The target is a DUF4843 domain-containing protein from Bacteroidales: MKKMTIILSFLTCVLLSSTCEKDKDKHDLIMFTNNSSELIYVRGSWEYPDTAINFSNPALAGDFYKVAANTSDDPLRLQDTYEGRFEQFEKVMVFVFDAQVLETTPWDTVKAKYLVLKRYDLSLQDLESMNWTITYP

The starting design is a 93-residue minibinder: SEEEIRKFIEEAEKYIEELNEKLEKGEELAYDLVFERLGYNIHKTNRLIKDLEENPGPNAEELIKRLKKLKEELLKAAIKVIIRVLKEEEENQ

Modelled complex:
Amino acid sequence: MKKMTIILSFLTCVLLSSTCEKDKDKHDLIMFTNNSSELIYVRGSWEYPDTAINFSNPALAGDFYKVAANTSDDPLRLQDTYEGRFEQFEKVMVFVFDAQVLETTPWDTVKAKYLVLKRYDLSLQDLESMNWTITYP
Amino acid sequence: SEEEIRKFIEEAEKYIEELNEKLEKGEELAYDLVFERLGYNIHKTNRLIKDLEENPGPNAEELIKRLKKLKEELLKAAIKVIIRVLKEEEENQ
């Protein structure tokens, strides 16, 4: 069931992507500045207010969700826009994980013990006020 | 810039190669992560093609051809993953 939902969402976005000329004023990513000395993984969730970890281990996607120590990157990329998502969702939750933990700890343990360094619960207004950039910590 | 576009193409091509390798070996896939990355890469490819068509640089024709080829390869990879999901769903019945 969930796998089919993922496929349908993907196909819908592919079919609609050609209509996005005016999307230049819209945001399909959030910049993330990692001011810590640790390598981290960053992943978003639209399940707010359900704060459980409901996604696959971001370490499985290589560098796509990584943010190196003392650098900025864009680990929160969408195939549509955040403005569009906020028409249906109140907040995006942004989870920050220690890379060593994700790479060495079974994912079920990470989920069960909630081994999250930080979680941001952000509205559209929050993101606008932050100029679409999260600064960690 | 043209350098950023070339870097994007190279990174996307590398990802497709890695994904195809996992498919061939039968390795487990995190489908939500796979479709998120494929979807984003297709989306960005479409945007870059439109940007180059509206404001061409000296190498726009070459880059558009590479991006159209990349889009084909992304869609082919997505089809392979979809087929694998459908086979898994059939086995669960």
């Amino acid at each position: 069931m969930k796998k089919m939902t993922i496929i349908l969402s993907f196909l819908t976005c592919v079919l609609l992507s050609s209509t996005c000329e005016k999307d230049k004023d819209k945001h399909d990513l959030i910049m993330f500045t990692n001011n810590s000395s640790e390598l981290i993984y960053v992943r978003g969730s639209w399940e707010y207010p359900d704060t459980a970890i409901n996604f696959s281990n971001p370490a499985l996607a290589g560098d796509f969700y990584k943010v190196a120590a003392n650098t900025s990157d864009d680990p929160l990329r969408l195939q549509d826009t955040y403005e569009g998502r906020f028409e249906q969702f109140e907040k995006v939750m942004v989870f920050v994980f220690d890379a060593q933990v994700l790479e060495t700890t079974p994912w079920d343990t990470v989920k069960a013990k909630y081994l999250v360094l930080k979680r941001y619960d952000l509205s559209l207004q929050d993101l606008e006020s932050m100029n679409w950039t999260i600064t960690y910590p | 810039s043209e350098e950023e576009i070339r870097k994007f193409i190279e990174e996307a091509e590398k990802y497709i190669e890695e994904l195809n390798e996992k498919l061939e070996k039968g390795e487990e896939l995190a489908y939500d992560l796979v479709f998120e990355r494929l979807g984003y890469n297709i989306h960005k490819t479409n945007r870059l093609i439109k940007d180059l068509e509206e404001n061409p640089g000296p190498n726009a024709e070459e880059l558009i051809k590479r991006l159209k080829k990349l889009k084909e390869e992304l869609l082919k990879a997505a089809i392979k993953v979809i087929i694998r999901v459908l086979k898994e769903e059939e086995e669960n019945q």

The site combines a largely hydrophobic helix near the target's N-terminus, bearing K3, M4, I6, I7, F10 and L11, with a more polar surface that includes D28, R43, S56, F64, Y65 and R77 to Q79. The binder's third helix lies against the hydrophobic stretch, while its second helix touches both regions. All structures and effects described here come from computation, and none has been confirmed by experiment. Each variant is compared with the baseline, the best design up to that point.

Bearing L33F+E89K, the binder is predicted to bind the target less strongly. Binder L33 sits among target S56, L60, A61 and Y65. The larger phenylalanine gives up L60 and reaches R43, N57 and P58, while the salt bridge between binder D32 and target R43 disappears. E89K puts a positive charge where the binder only grazed the target's N-terminus. The ring may disturb its polar neighbors, but either mutation could be responsible.

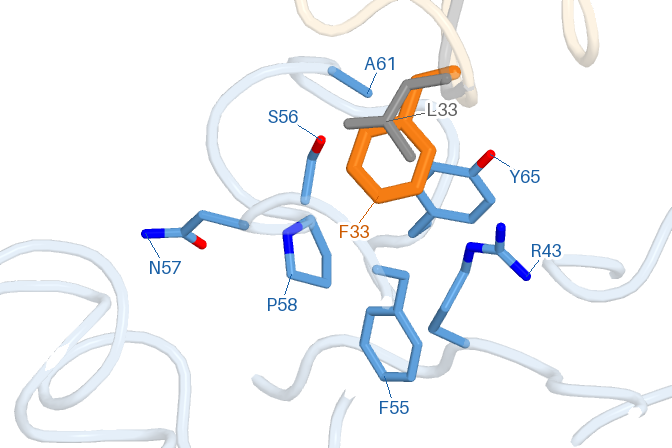
L33F near target R43, S56, A61 and Y65, with the old side chain gray, the new one orange and target residues blue. Dashes in these pictures mark polar contacts in a single prediction; the description keeps to bonds found in a majority of the models.

The modeled complex suggests that E36K+V85A greatly loosens binding. Binder E36 forms a salt bridge with target R43 and a hydrogen bond with Y65, and binder V85 rests against target K3 and I7. The variant cannot be placed reliably on the target. Lysine facing arginine would turn attraction into repulsion, a likely cause, although alanine also removes hydrophobic surface.

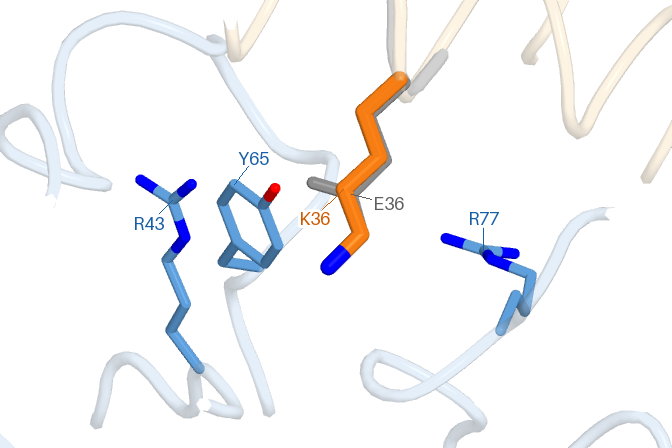
E36K with target R43, Y65 and R77.

When E36W+L38F+A78I is introduced, the predicted complex is much weaker. Again no dependable binding mode emerges. Tryptophan cannot replace the charge pairing with target R43, and the other mutations add bulk at binder positions beside target F10. Lost charge and crowding are both plausible explanations.

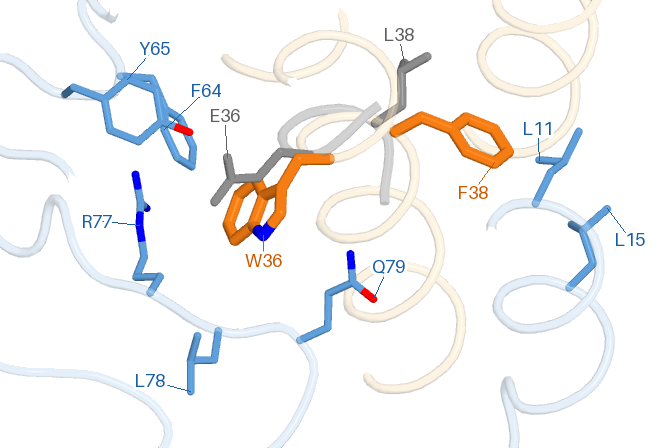
E36W and L38F with target L11, F64, Y65 and R77.

The L33M+H43L+I82Y form of the binder is expected to grip the target far less tightly. Binder H43 hydrogen-bonds to target D28 and the backbone of Q79. Leucine touches target C13, S17 and Q79 but can make neither bond. Methionine at binder position 33 spreads toward target R43, tyrosine at 82 loses target L11, and binder R37 loses its hydrogen bond to the target's A61 backbone. The new nonpolar contacts seem a poor exchange for these bonds.

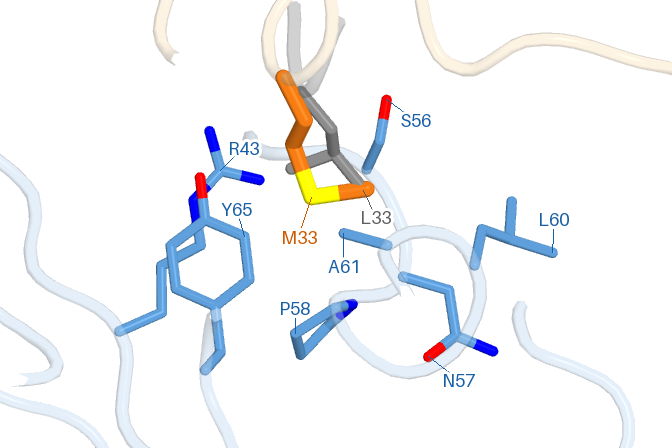
L33M with target R43, S56, L60 and Y65.

With R37Y+Y40H+L75I, the computed hold on the target is much looser. Tyrosine at binder position 37 still meets target F64 but lacks arginine's hydrogen bond to the A61 backbone. Histidine at 40 offers a smaller ring to target F64 and R77, and isoleucine at 75 loses a marginal contact with target V14. Binder K44 also ends up near the like charge of target R77. Several losses may add together.

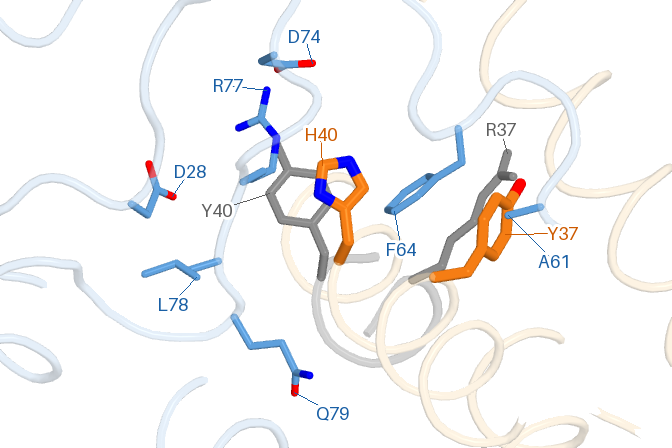
Y40H and R37Y with target A61, F64 and R77.

Predicted binding strength for the Y40W variant is higher than for the baseline. Binder Y40 lies against target F64 and R77, and tryptophan keeps both while extending to D28 and L78. Its broad indole ring probably covers this patch more completely, pairing well with both an aromatic ring and an arginine side chain. Y40W enters the baseline.

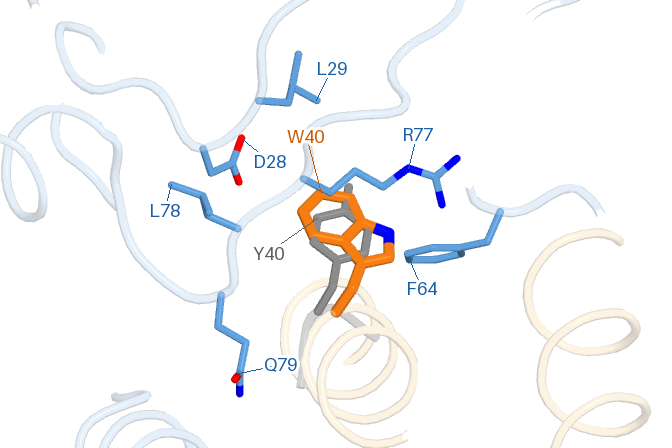
Y40W with target D28, F64, R77 and L78.

Bearing N41Y+K50M, the binder is predicted to bind more strongly. Binder N41 has no persistent partner, whereas tyrosine reaches target F64, which already touches binder W40. Methionine at 50 trades a salt bridge with target E21 for contact with K22. Further burial of F64 is an attractive explanation, but the pair is not separated. Both mutations are carried forward.

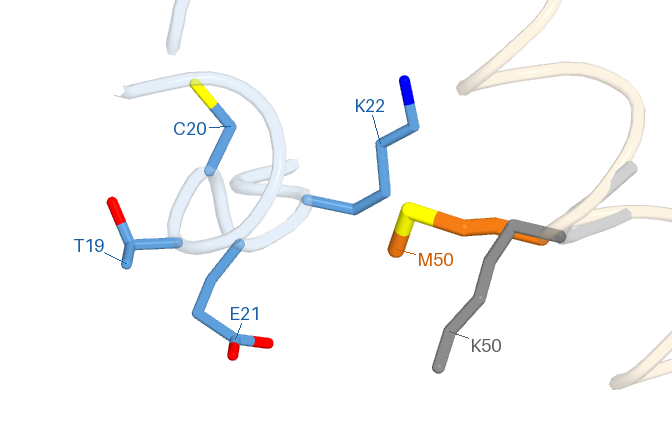
K50M with target C20, E21 and K22.

The modeled complex suggests that L86Q leaves binding essentially unchanged. Binder L86 touches target M4, and glutamine lets that contact go, while binder M50 picks up target E21. The M4 contact, at the end of the site, appears to contribute little. The baseline keeps leucine.

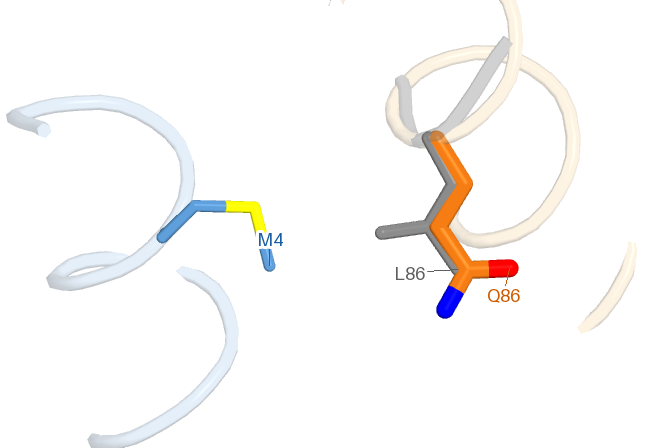
L86Q with target M4.

When I82G is introduced, the predicted complex is about as tight as before. Binder I82 nestles against target I7 and L11, whereas glycine only brushes I7. Removing a hydrophobic side chain would ordinarily carry a cost, and the contacts do not explain its absence. Isoleucine stays.

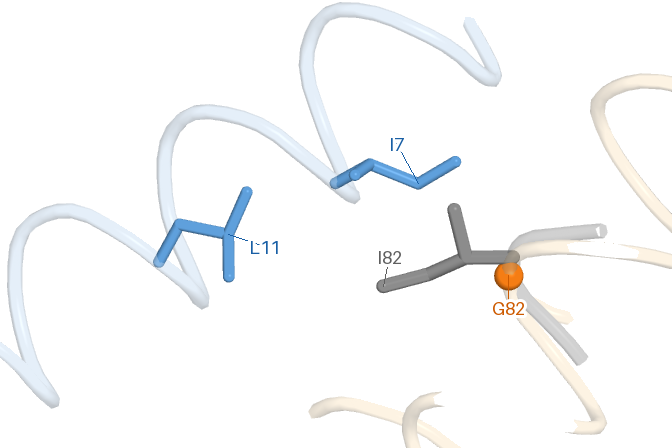
I82G with target I7 and L11.

The A30P form is expected to grip the target about as tightly as the baseline. In the loop before the binder's second helix, alanine skims target S56 and L60. Proline settles against L60, but binder L33 loses its own contact there, so the two effects may cancel. The variant is not adopted.

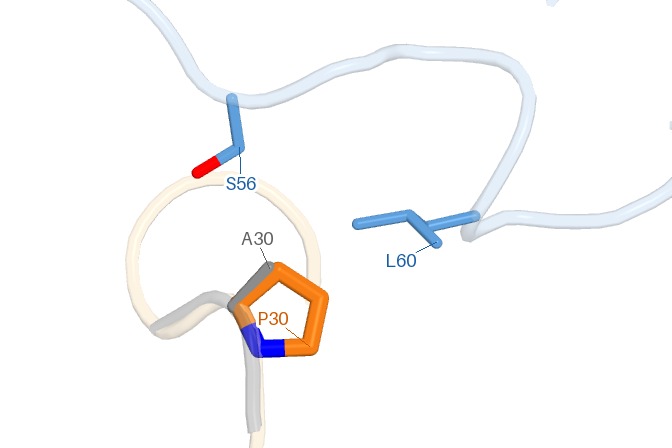
A30P with target S56 and L60.

With Y31P+L38I+M50E, the computed hold is neither tighter nor looser to any clear degree. Proline at binder position 31 preserves contact with target K3, and isoleucine at 38 meets F10 more fully than leucine does. Glutamate at 50 still touches target K22 but approaches the like charge of E21. These positions are either tolerant or offset one another, and the baseline stands.

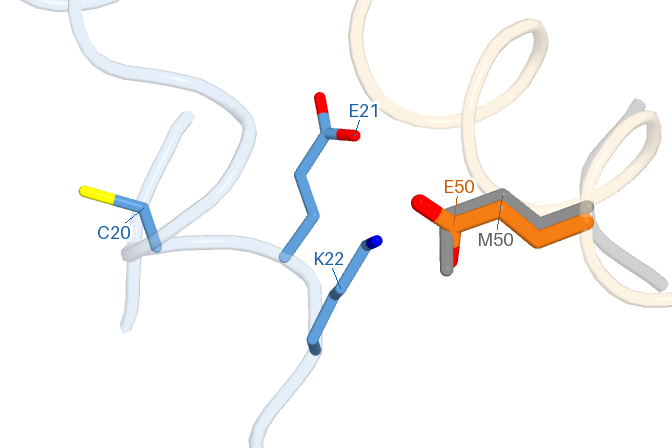
M50E with target C20, E21 and K22.

Predicted binding strength for the E88K variant is roughly level with the baseline. The charge reversal removes the salt bridges that binder E88 and E89 make with target K3. Ion pairs at the edge of an interface compete with water and often contribute little, which may be the case here. E88 is retained.

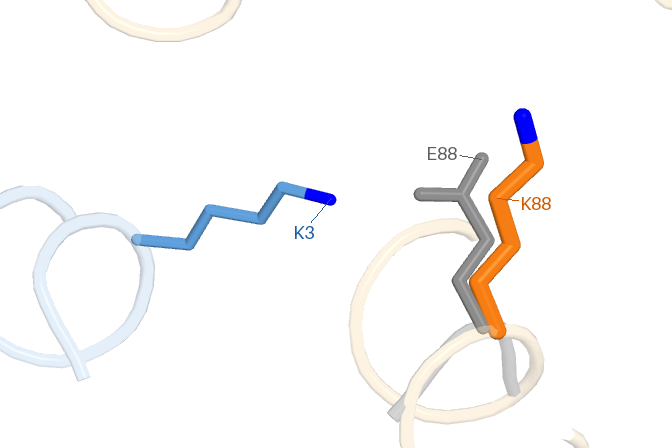
E88K with target K3.

Bearing A30P+E36D+K68R, the binder is predicted to bind more strongly. Aspartate at binder position 36 keeps the salt bridge to target R43 and the hydrogen bond to Y65, though the shorter side chain no longer leans on Y65. Binder D32 and L33 lose their contacts with R43, and P30 again takes over target L60 from L33. Since A30P alone is neutral and position 68 makes no lasting target contact, a better-placed carboxylate is a reasonable but unproven explanation. All three mutations join the baseline.

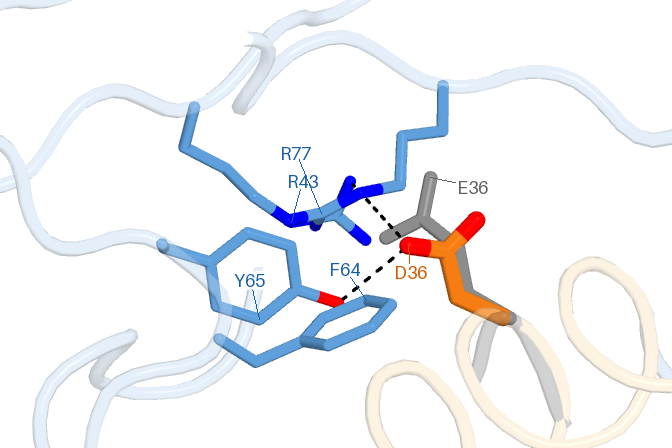
E36D with target R43, F64 and Y65.

The modeled complex suggests that L38F+G39Q+E88A loosens binding. Phenylalanine and glutamine both press against target F10, and glutamine also meets Q79, where the original binder residues make only glancing contact. The salt bridges to target K3 vanish, but E88K shows that this can be tolerated. More likely, the added bulk shifts the helix, consistent with binder D32 fitting less closely against target S56.

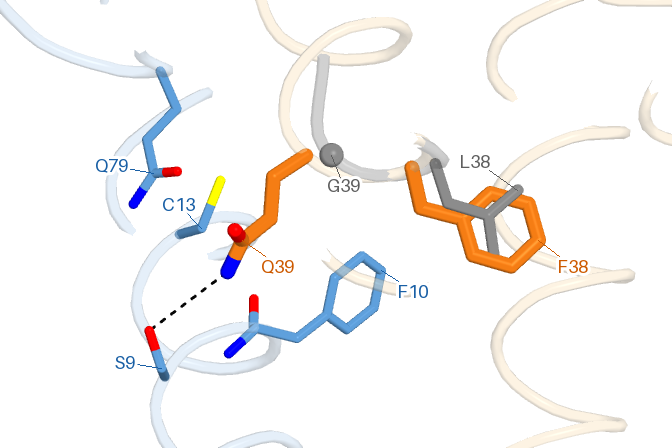
G39Q and L38F with target F10, C13 and Q79.

When D32W+E89I is introduced, the predicted complex is far weaker. Binder D32 hydrogen-bonds to both the side chain and the backbone of target S56, and binder E89 pairs with target K3. No trustworthy arrangement is found for the variant. Because the K3 pairing appears dispensable, suspicion falls on replacing the small carboxylate at 32 with a large ring.

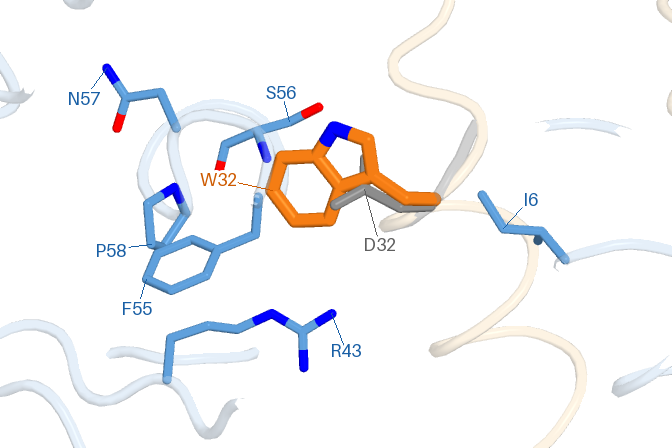
D32W near target I6, R43 and S56, with the variant laid onto the baseline's pose.

The D32L form is expected to grip the target far less tightly. Its position on the target is likewise uncertain, and here a single mutation suffices. Leucine resembles aspartate in shape but cannot accept hydrogen bonds, which points to the polar bonds with target S56 as the essential feature.

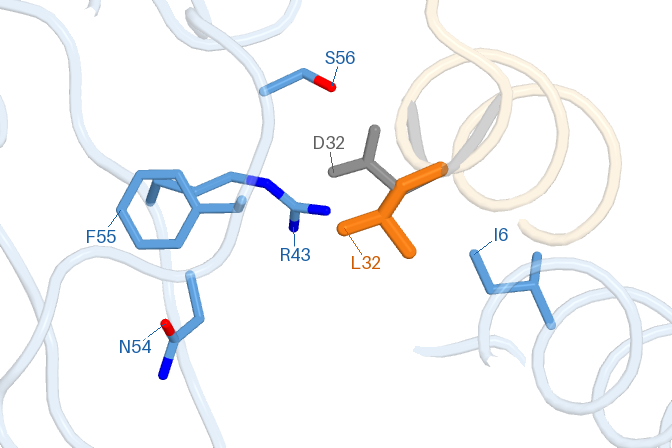
D32L near target R43, F55 and S56, with the variant laid onto the baseline's pose.

With D32A, the computed hold is much looser. Alanine loses the bonds to target S56 and merely grazes I6. Binder L33 gains target L60 and A61 without making up the deficit, and binder I82 slips off target L11. As even a small side chain fares badly, crowding alone is unlikely to explain the sensitivity of position 32.

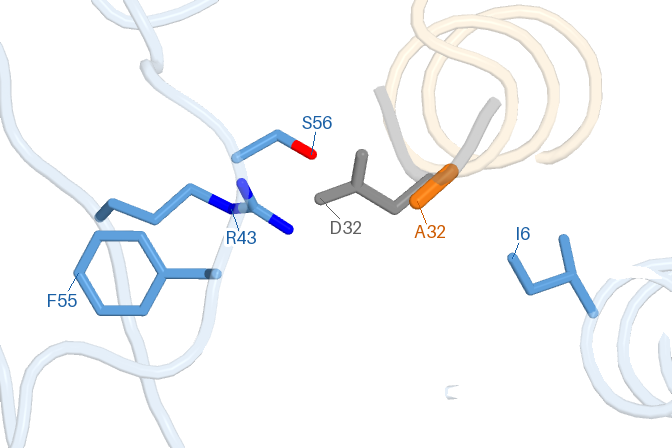
D32A with target I6, R43 and S56.

Predicted binding strength for the Y31F+L38F+L86V variant is far lower than for the baseline, and the model cannot settle how it docks. In the baseline, binder Y31 touches target K3 and L86 touches M4, and both positions have tolerated other mutations. L38F, beside target F10, has accompanied a loss each time it has appeared. That makes it the leading suspect, although it is never tested alone.

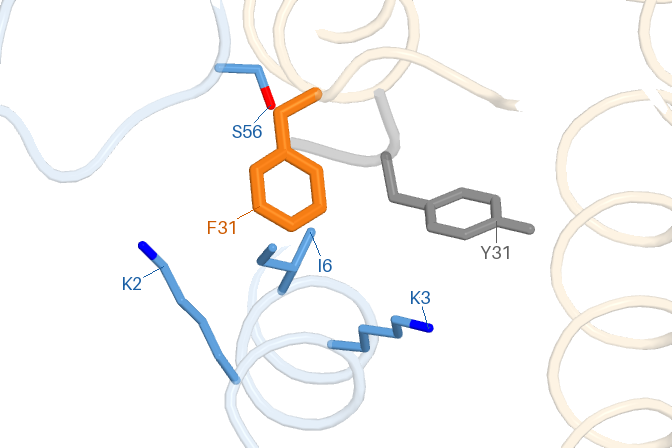
Y31F near target K3, I6 and S56, with the variant laid onto the baseline's pose.

Bearing L33H+W40E+I82W, the binder is predicted to bind far less strongly. Histidine at binder position 33 hydrogen-bonds to target R43, Y65 and the backbone of S56 and N57, while binder D36 loses its bond to Y65. Glutamate at 40 gains a salt bridge with target R77 but abandons D28, L29, F64 and L78, and binder Y41 also leaves F64. Tryptophan at 82 keeps target I7 and L11. The new polar contacts probably cannot repay the lost aromatic cover, though the individual contributions are unresolved.

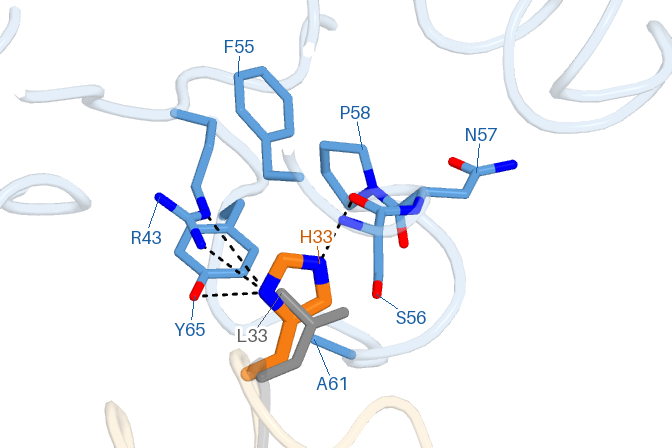
L33H with target R43, S56, N57 and Y65.

The best design overall carries A30P+E36D+Y40W+N41Y+K50M+K68R and is predicted to bind far more strongly than the starting design, through a confidently modeled interface: SEEEIRKFIEEAEKYIEELNEKLEKGEELPYDLVFDRLGWYIHKTNRLIMDLEENPGPNAEELIKRLRKLKEELLKAAIKVIIRVLKEEEENQ

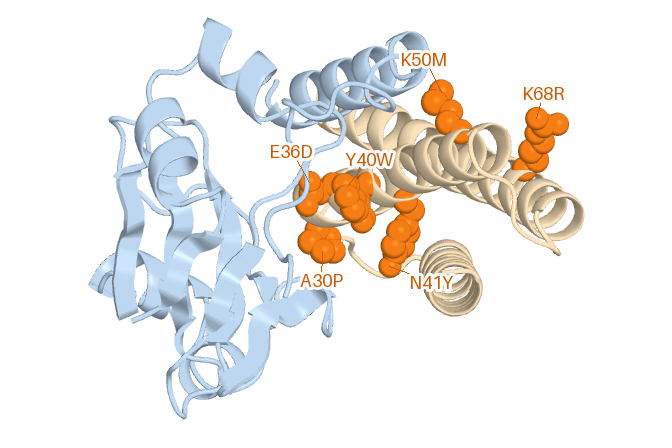
The whole final complex, with the target pale blue, the binder pale orange and the side chains that differ from the start shown as orange spheres.

The predictions favor a binder whose second helix combines precise polar contacts with broad aromatic ones. The best-supported choices are aspartate at 32, hydrogen-bonded to target S56, and tryptophan at 40, spread over target F64, R77 and L78. A carboxylate at 36, aspartate in the best design, suits target R43 and Y65, and tyrosine at 41 adds cover on F64. Binder L33 and the hydrogen-bonding R37 and H43 are worth preserving, though the evidence comes only from combined mutations. Binder F35 and I42 supply hydrophobic contact with target F10 but are never varied.

The models disfavor nonpolar residues at 32 and, less conclusively, loss of the acid at 36, smaller polar residues at 40 and added bulk at 38 and 39. Binder positions 82, 86 and 88 each tolerate losing their contacts, so the predicted room for variation lies chiefly along the third helix.